The target is the methicillin resistance regulatory protein MecI.

Target sequence: MKLSKTEEQLMQHLWKLEKAFMKDILEQYDEPKPATTTIATLLKRMNDKGYISYATFGKSREYFPLIKKADYFSKHLNGLIKNFFNDSASQFASFFTKETNLTDAELQELKKVIDQQLKDNNK

Starting nanobody, numbered sequentially: EVQLVESGGGVVQPGGSLRLSCVASRIDVSLNAMAWYRQTPGNQRDWLATIASDGRLGYADSVKGRFTVSRDNAKNTVYLQMNSLRPEDTALYYCRDLYDDYWGQGTLVTVSS

Folding the sequences together gives this model.
Amino acid sequence: MKLSKTEEQLMQHLWKLEKAFMKDILEQYDEPKPATTTIATLLKRMNDKGYISYATFGKSREYFPLIKKADYFSKHLNGLIKNFFNDSASQFASFFTKETNLTDAELQELKKVIDQQLKDNNK
Amino acid sequence: EVQLVESGGGVVQPGGSLRLSCVASRIDVSLNAMAWYRQTPGNQRDWLATIASDGRLGYADSVKGRFTVSRDNAKNTVYLQMNSLRPEDTALYYCRDLYDDYWGQGTLVTVSS
Repeated sequence: MKLSKTEEQLMQHLWKLEKAFMKDILEQYDEPKPATTTIATLLKRMNDKGYISYATFGKSREYFPLIKKADYFSKHLNGLIKNFFNDSASQFASFFTKETNLTDAELQELKKVIDQQLKDNNK
Repeated sequence: EVQLVESGGGVVQPGGSLRLSCVASRIDVSLNAMAWYRQTPGNQRDWLATIASDGRLGYADSVKGRFTVSRDNAKNTVYLQMNSLRPEDTALYYCRDLYDDYWGQGTLVTVSS
């Protein structure tokens, strides 16, 4: 029951918008935009999977996610860390930084993210 | 490991009501999106309802207005209140953590006169 790649792309837009009408969703796509019927089909499938819902305003539907982005992705990541990295975030981080060929710039950005998180935890 | 135990199924006449329960262990129902599904023989499980971690609710069109999902965080339990039951609601009902593939054992609901 996982989202397909095209469904995940749409879900990324919906997570950013938090709630959205069809026109708001379409505005998130670059040109050429997908057909309205394509987006409607994806929304139907995602709704049938229970990942989104909607509220009705007249003839329009305002869609919203039922699952948080962080929770959707962190569950799979945590399973991977548990099963293959001895439930150790540091072992995963060592593997990730060594095996993904990160540039120095990308490593510096990662360091900034970590430093910001530590700063936020102290507030 | 996560365990989900559904109960409350039974035989009920058309138009009747049932309340299903899903008791969870090793997962906090208040922090996860929890969902109900049902399955008839030879078919895939159909999504029915979700209660999101932030409390927002979603329902399949086939049950909207008749079914209500809720939770009791103190009992770590999710409920499905089913009203105005129809013969086509006859199925095995499952509770699930929407974030992962944890399934309950299922509880059978039969709607028959």

However plausible, the structures and binding effects below are computed, not measured.

What's the likely effect of R56->K with G58->P in the binder's CDR2?

Result: Likely a loss in binding; the starting design remains the reference. Binder R56 ordinarily packs against target F64 and hydrogen-bonds to the P65 backbone, while binder G58 grazes target S53 and L66. The variant has no reliable pose, leaving the cause uncertain.

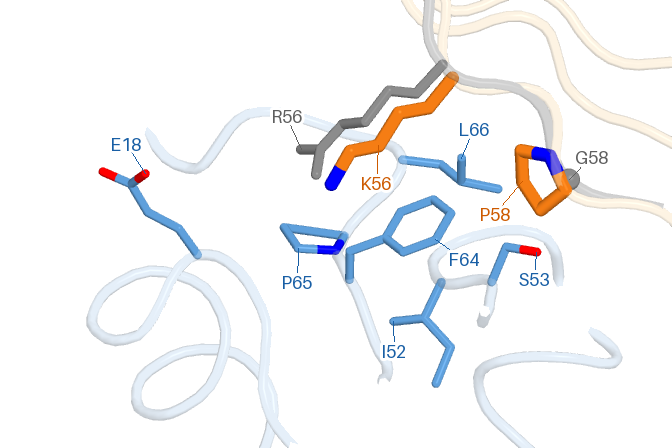
R56->K and G58->P overlaid on the reference pose near target F64 and L66, with old side chains gray, new ones orange and target residues blue. Dashes in these pictures mark polar contacts in a single prediction; the text follows the consensus of the predictions, so the two can differ.

Do R56->L and L57->W do anything to binding?

Result: Not really; the prediction is neutral, and the reference stays. Leucine gives up arginine's hydrogen bond and only brushes target F64, while tryptophan remains as peripheral as its predecessor. New packing elsewhere, against target M1 and Y72, may compensate.

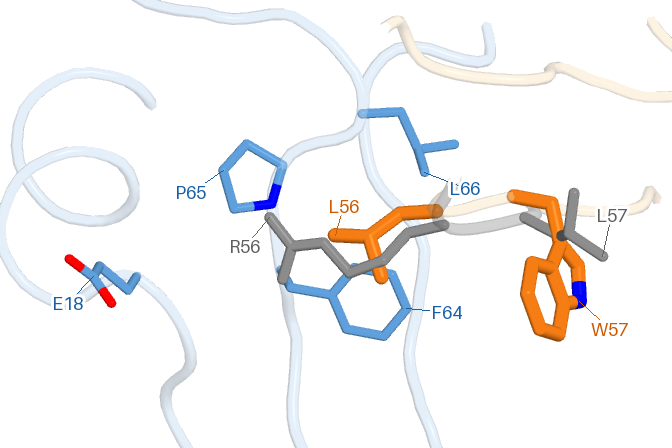
R56->L and L57->W near target F64, P65 and L66.

Is T50->N with G58->N predicted to be enhancing, neutral or detrimental?

Result: Detrimental, so neither is kept. Binder T50, in CDR2, rests against target L66. Asparagine may suit that hydrophobic neighbor poorly, but no dependable pose emerges to test this.

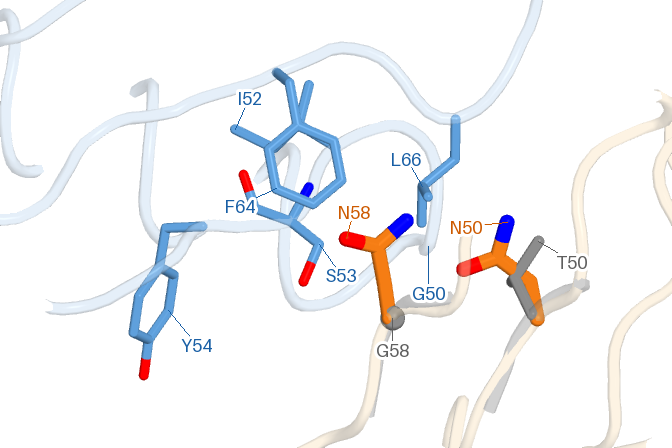
T50->N and G58->N overlaid on the reference pose near target S53 and L66.

What should we expect from T50->I with G58->Y?

Result: Likely weaker binding, and the reference holds. Isoleucine could in principle pack against target L66, but tyrosine adds a large ring where glycine has no side chain. Crowding is possible, though the variant cannot be placed confidently.

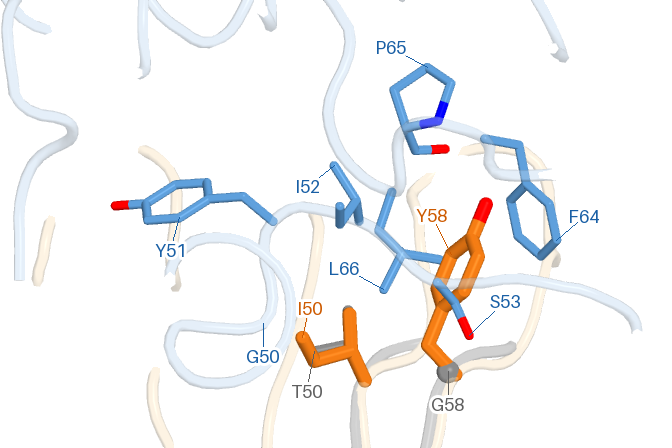
T50->I and G58->Y overlaid on the reference pose near target F64 and L66.

Does A33->V with R56->Y change binding at all?

Result: Yes, it is predicted to weaken it, and both are dropped. Binder A33, in CDR1, skims target L66. The pair enlarges this residue and removes arginine's charge beside target F64, but the new contacts are unresolved.

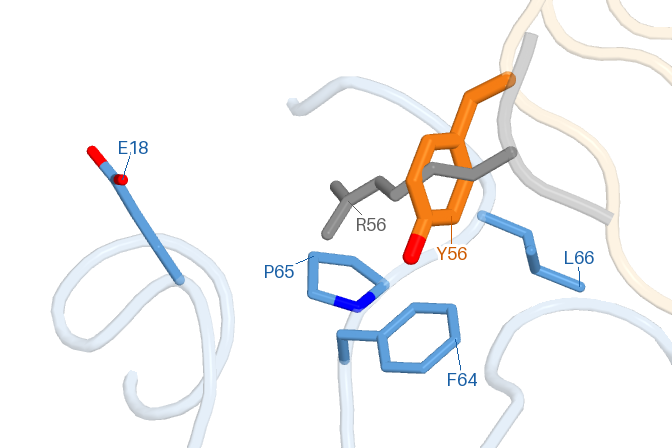
R56->Y near target E18, F64 and P65.

How would you classify R56->S, G58->V, Y59->Q and Y99->W together: enhancing, neutral or detrimental?

Result: Detrimental to predicted affinity; the reference stands. Besides altering CDR2, this replaces CDR3's Y99, which packs against target I67 and D71 and hydrogen-bonds to the latter. With four substitutions and no trustworthy pose, none can be singled out.

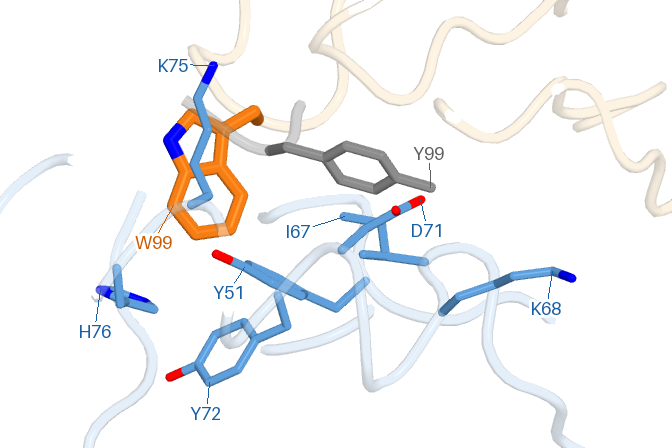
Y99->W near target I67, D71 and Y72.

What's the likely effect of T50->F with G58->N?

Result: Likely a loss, so neither carries forward. Both add bulk near target L66, and the pose is again uncertain. Polar, branched and aromatic replacements for binder T50 have all lost, but always alongside a replacement of G58.

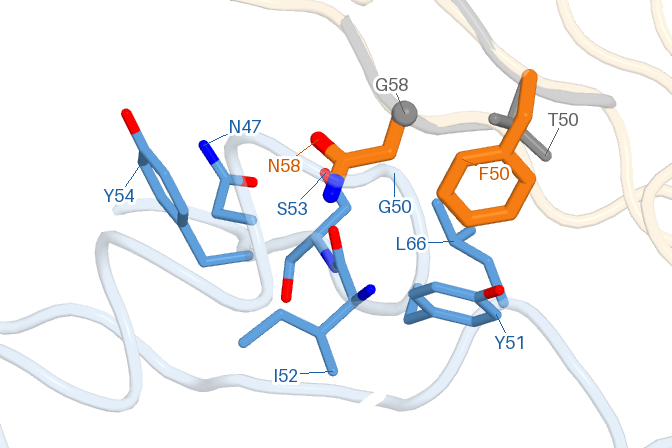
T50->F and G58->N overlaid on the reference pose near target G50 and L66.

Do S30->R and Y99->F make any difference to binding?

Result: Yes, they are predicted to strengthen it, and this variant becomes the reference. Phenylalanine lacks the hydroxyl for bonding to target D71, but packs more widely, against M1, I67, D71, Y72 and K75, and its backbone bonds to M1. CDR1 position 30 makes no lasting contact before or after, so the ring is the likelier contributor, though it is not tested alone.

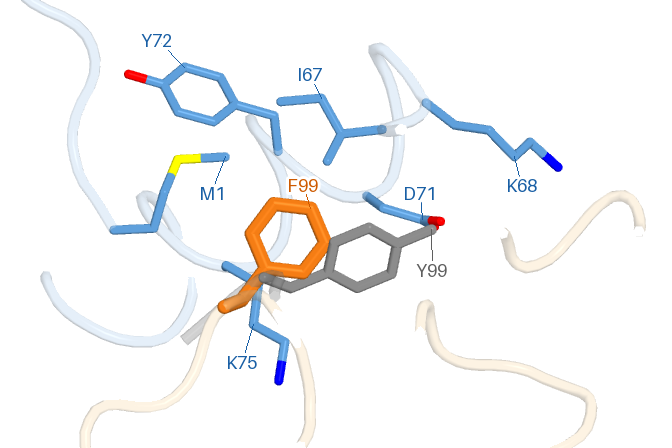
Y99->F among target M1, I67, D71, Y72 and K75.

Is the binder pair S53->T and D101->Y expected to be enhancing, neutral or detrimental?

Result: Detrimental, and it is discarded. In the reference, CDR2's S53 hydrogen-bonds to target D71, and CDR3's D101 hardly reaches target M1. Threonine retains a hydroxyl, and without a credible pose the loss is unexplained.

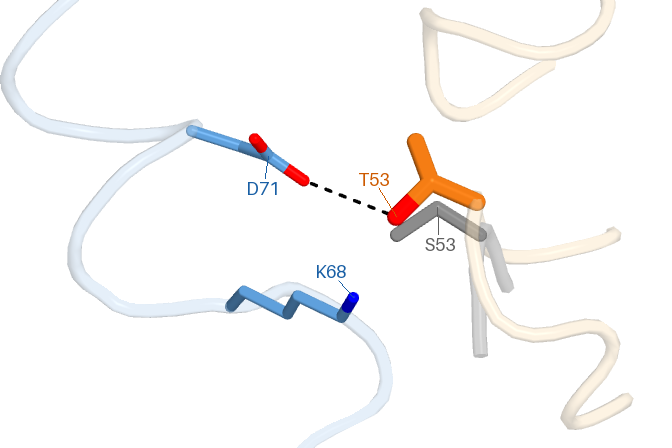
S53->T near target K68 and D71.

What is S53->I alone likely to do in the binder?

Result: Likely a gain in binding, giving a new reference. Isoleucine trades the hydrogen bond to target D71 for packing against it. Binder Y37 and T50 gain bonds to the backbone of target D48 and G50, respectively, while binder R56 loses its hold on target E18 and F64. The benefit may therefore come partly from reseating the interface.

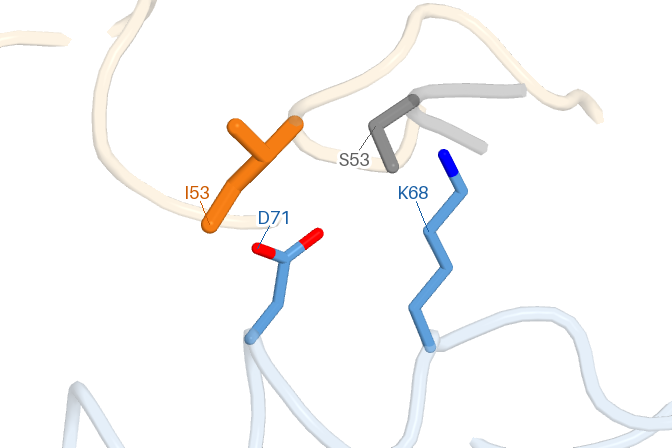
S53->I beside target K68 and D71.

Does I53->E do anything to binding?

Result: Yes, it weakens predicted binding greatly, so isoleucine stays. No convincing pose is found. In this reference the position lies against target D71, where a second negative charge would plausibly be repelled.

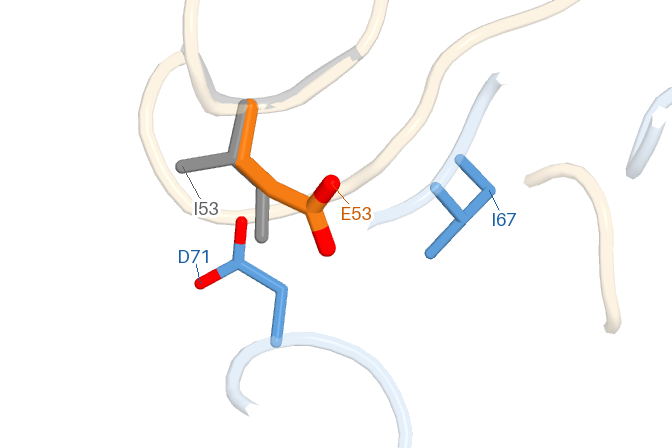
I53->E overlaid on the reference pose near target I67 and D71.

Taken together, are N32->H, Y59->S, L98->W and F99->Y enhancing, neutral or detrimental?

Result: Enhancing, by prediction, and all four enter the reference. The pose shifts. In CDR3, L98 contacted target M1, G50, Y51 and I67; W98 instead spans Y51, I67, D71, Y72 and K75, with a backbone bond to K75. Its broad ring seems to take over the site held by binder F99, while Y99 moves to hydrogen-bond with target S74 and N78.

Binder position 32 loses its bond to target K75, position 59 stays marginal, and I53 now packs against target K68. Credit belongs to the combination.

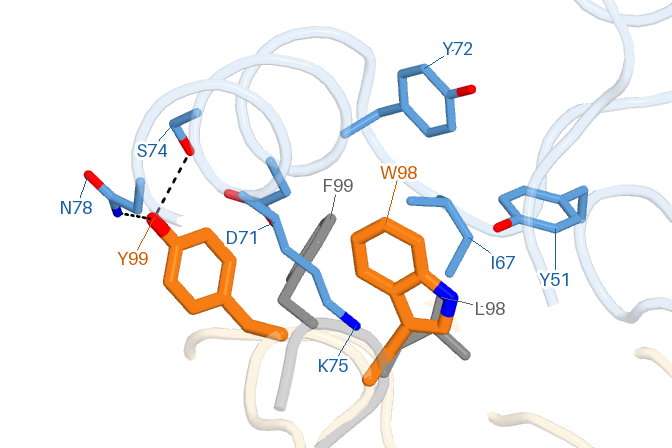
L98->W and F99->Y near target Y51, Y72, S74 and K75, with the old binder overlaid on the new pose.

What's the likely effect of I53->E with R96->Y?

Result: Likely a gain, and both are carried forward. CDR3's R96 placed a positive charge near target K75; tyrosine removes that repulsion and hydrogen-bonds to the lysine. Binder H32 also gains a bond to target D71. Glutamate, so costly earlier, now packs against positively charged target K68, suggesting that the shifted pose accommodates it. Whether it helps by itself is unknown.

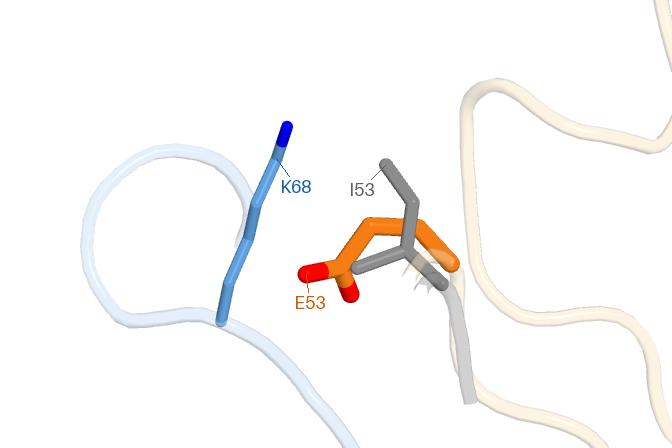
I53->E beside target K68.

Do H32->D, A52->E, L57->Q and Y99->L affect binding at all?

Result: Yes, the model has them weakening it, so the reference is unchanged. Aspartate loses histidine's bond and packing with target D71, and glutamate loosens alanine's contact with target L66. Leucine packs against target D71 and K75 but cannot bond to S74; glutamine stays peripheral. Binder E53 also approaches the like-charged target D71. These costs apparently outweigh a new salt bridge from binder D54 to target K68.

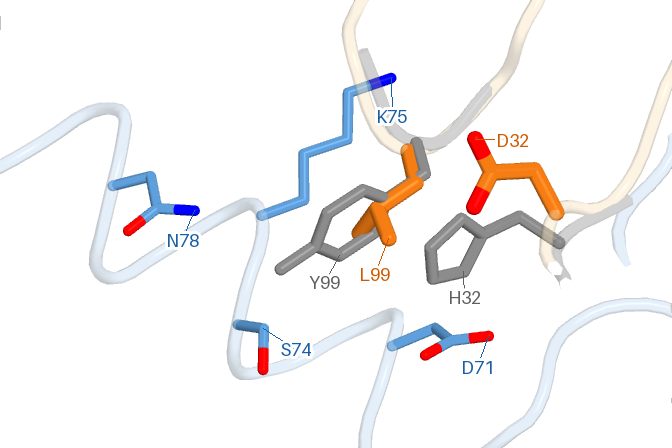
Y99->L and H32->D near target D71, S74 and K75.

Would you call D101->S enhancing, neutral or detrimental?

Result: Neutral in the prediction, and it is not adopted. Aspartate only grazes target K75, whereas serine hydrogen-bonds to it. Losing a complementary charge may offset the new bond.

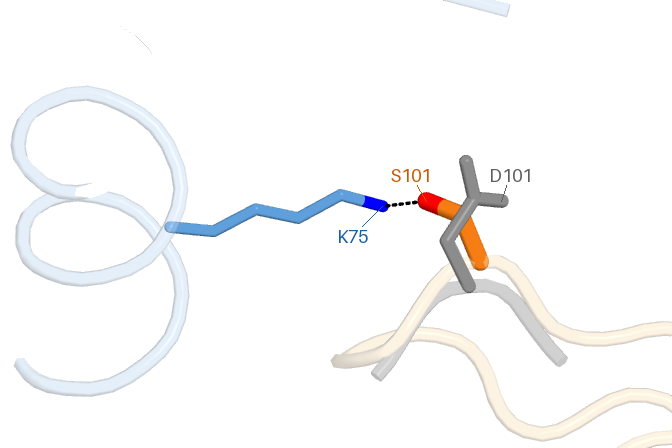
D101->S beside target K75.

What's the likely outcome of G58->A with Y99->F?

Result: Likely a large loss; the reference is retained. Alanine packs against target L66, but binder A52 loses that contact, and framework D61 and K64 release target K44 and Y54, respectively. Phenylalanine touches target S74 but cannot bond to it, and this position no longer occupies the site where phenylalanine earlier fared well. Either substitution could be responsible.

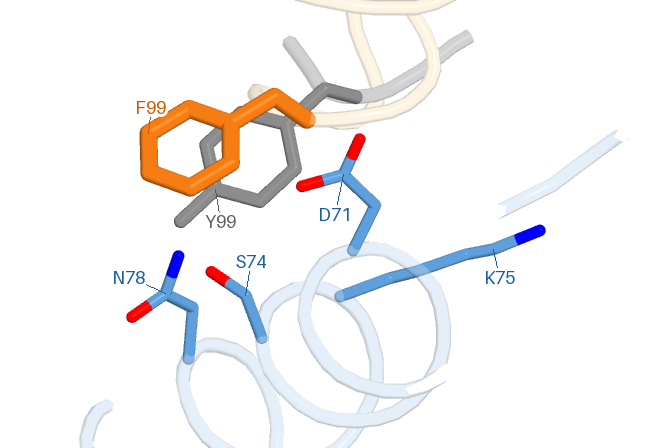
Y99->F near target D71 and S74.

Does H32->R with G58->N do anything to binding?

Result: Yes, it is predicted to weaken it sharply, and both are rejected. Arginine might complement target D71, but it replaces a histidine already bonded there, while asparagine enlarges position 58 near target L66. No reliable pose separates their effects.

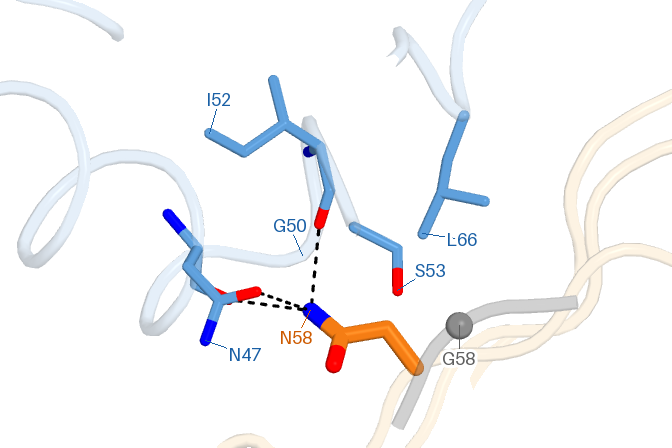
G58->N near target S53 and L66.

The best design overall is the reference established by I53->E with R96->Y: EVQLVESGGGVVQPGGSLRLSCVASRIDVRLHAMAWYRQTPGNQRDWLATIAEDGRLGSADSVKGRFTVSRDNAKNTVYLQMNSLRPEDTALYYCYDWYDDYWGQGTLVTVSS

Relative to the start it carries S30->R, N32->H, S53->E, Y59->S, R96->Y and L98->W. Its predicted binding is far better, with moderate confidence in the interface.

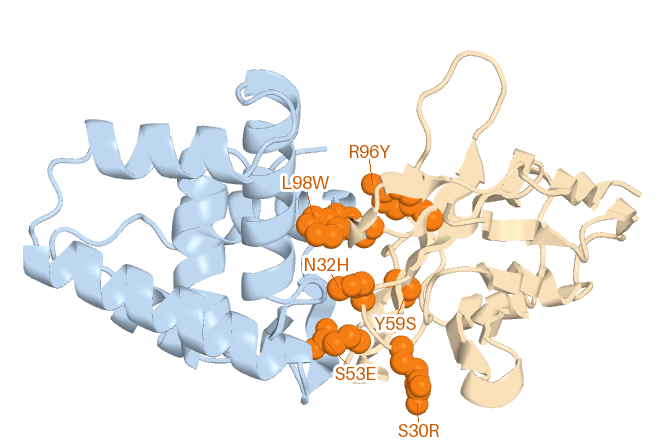
The final complex, with target pale blue, binder pale orange and side chains differing from the start as orange spheres.

The predictions favor a large aromatic at binder position 98, covering target Y51, I67, Y72 and their neighbors. Around it they favor uncharged hydrogen-bonding rings: binder H32 for target D71, Y96 for K75 and Y99 for S74. Like charges are best kept apart, so glutamate at binder position 53 appears acceptable facing target K68 but not D71.

Near target L66, the favored design keeps small binder residues, T50, A52 and G58. Every variant replacing that glycine loses, although none changes it alone. Binder R56 meets target F64 and E18, though leucine was tolerated in one early pairing. The framework supplies the rest, with W47 packing against target N47, G50 and L66, D61 pairing with target K44, and both D61 and K64 contacting target Y54. The predictions favor preserving these contacts and avoiding added bulk beside target L66.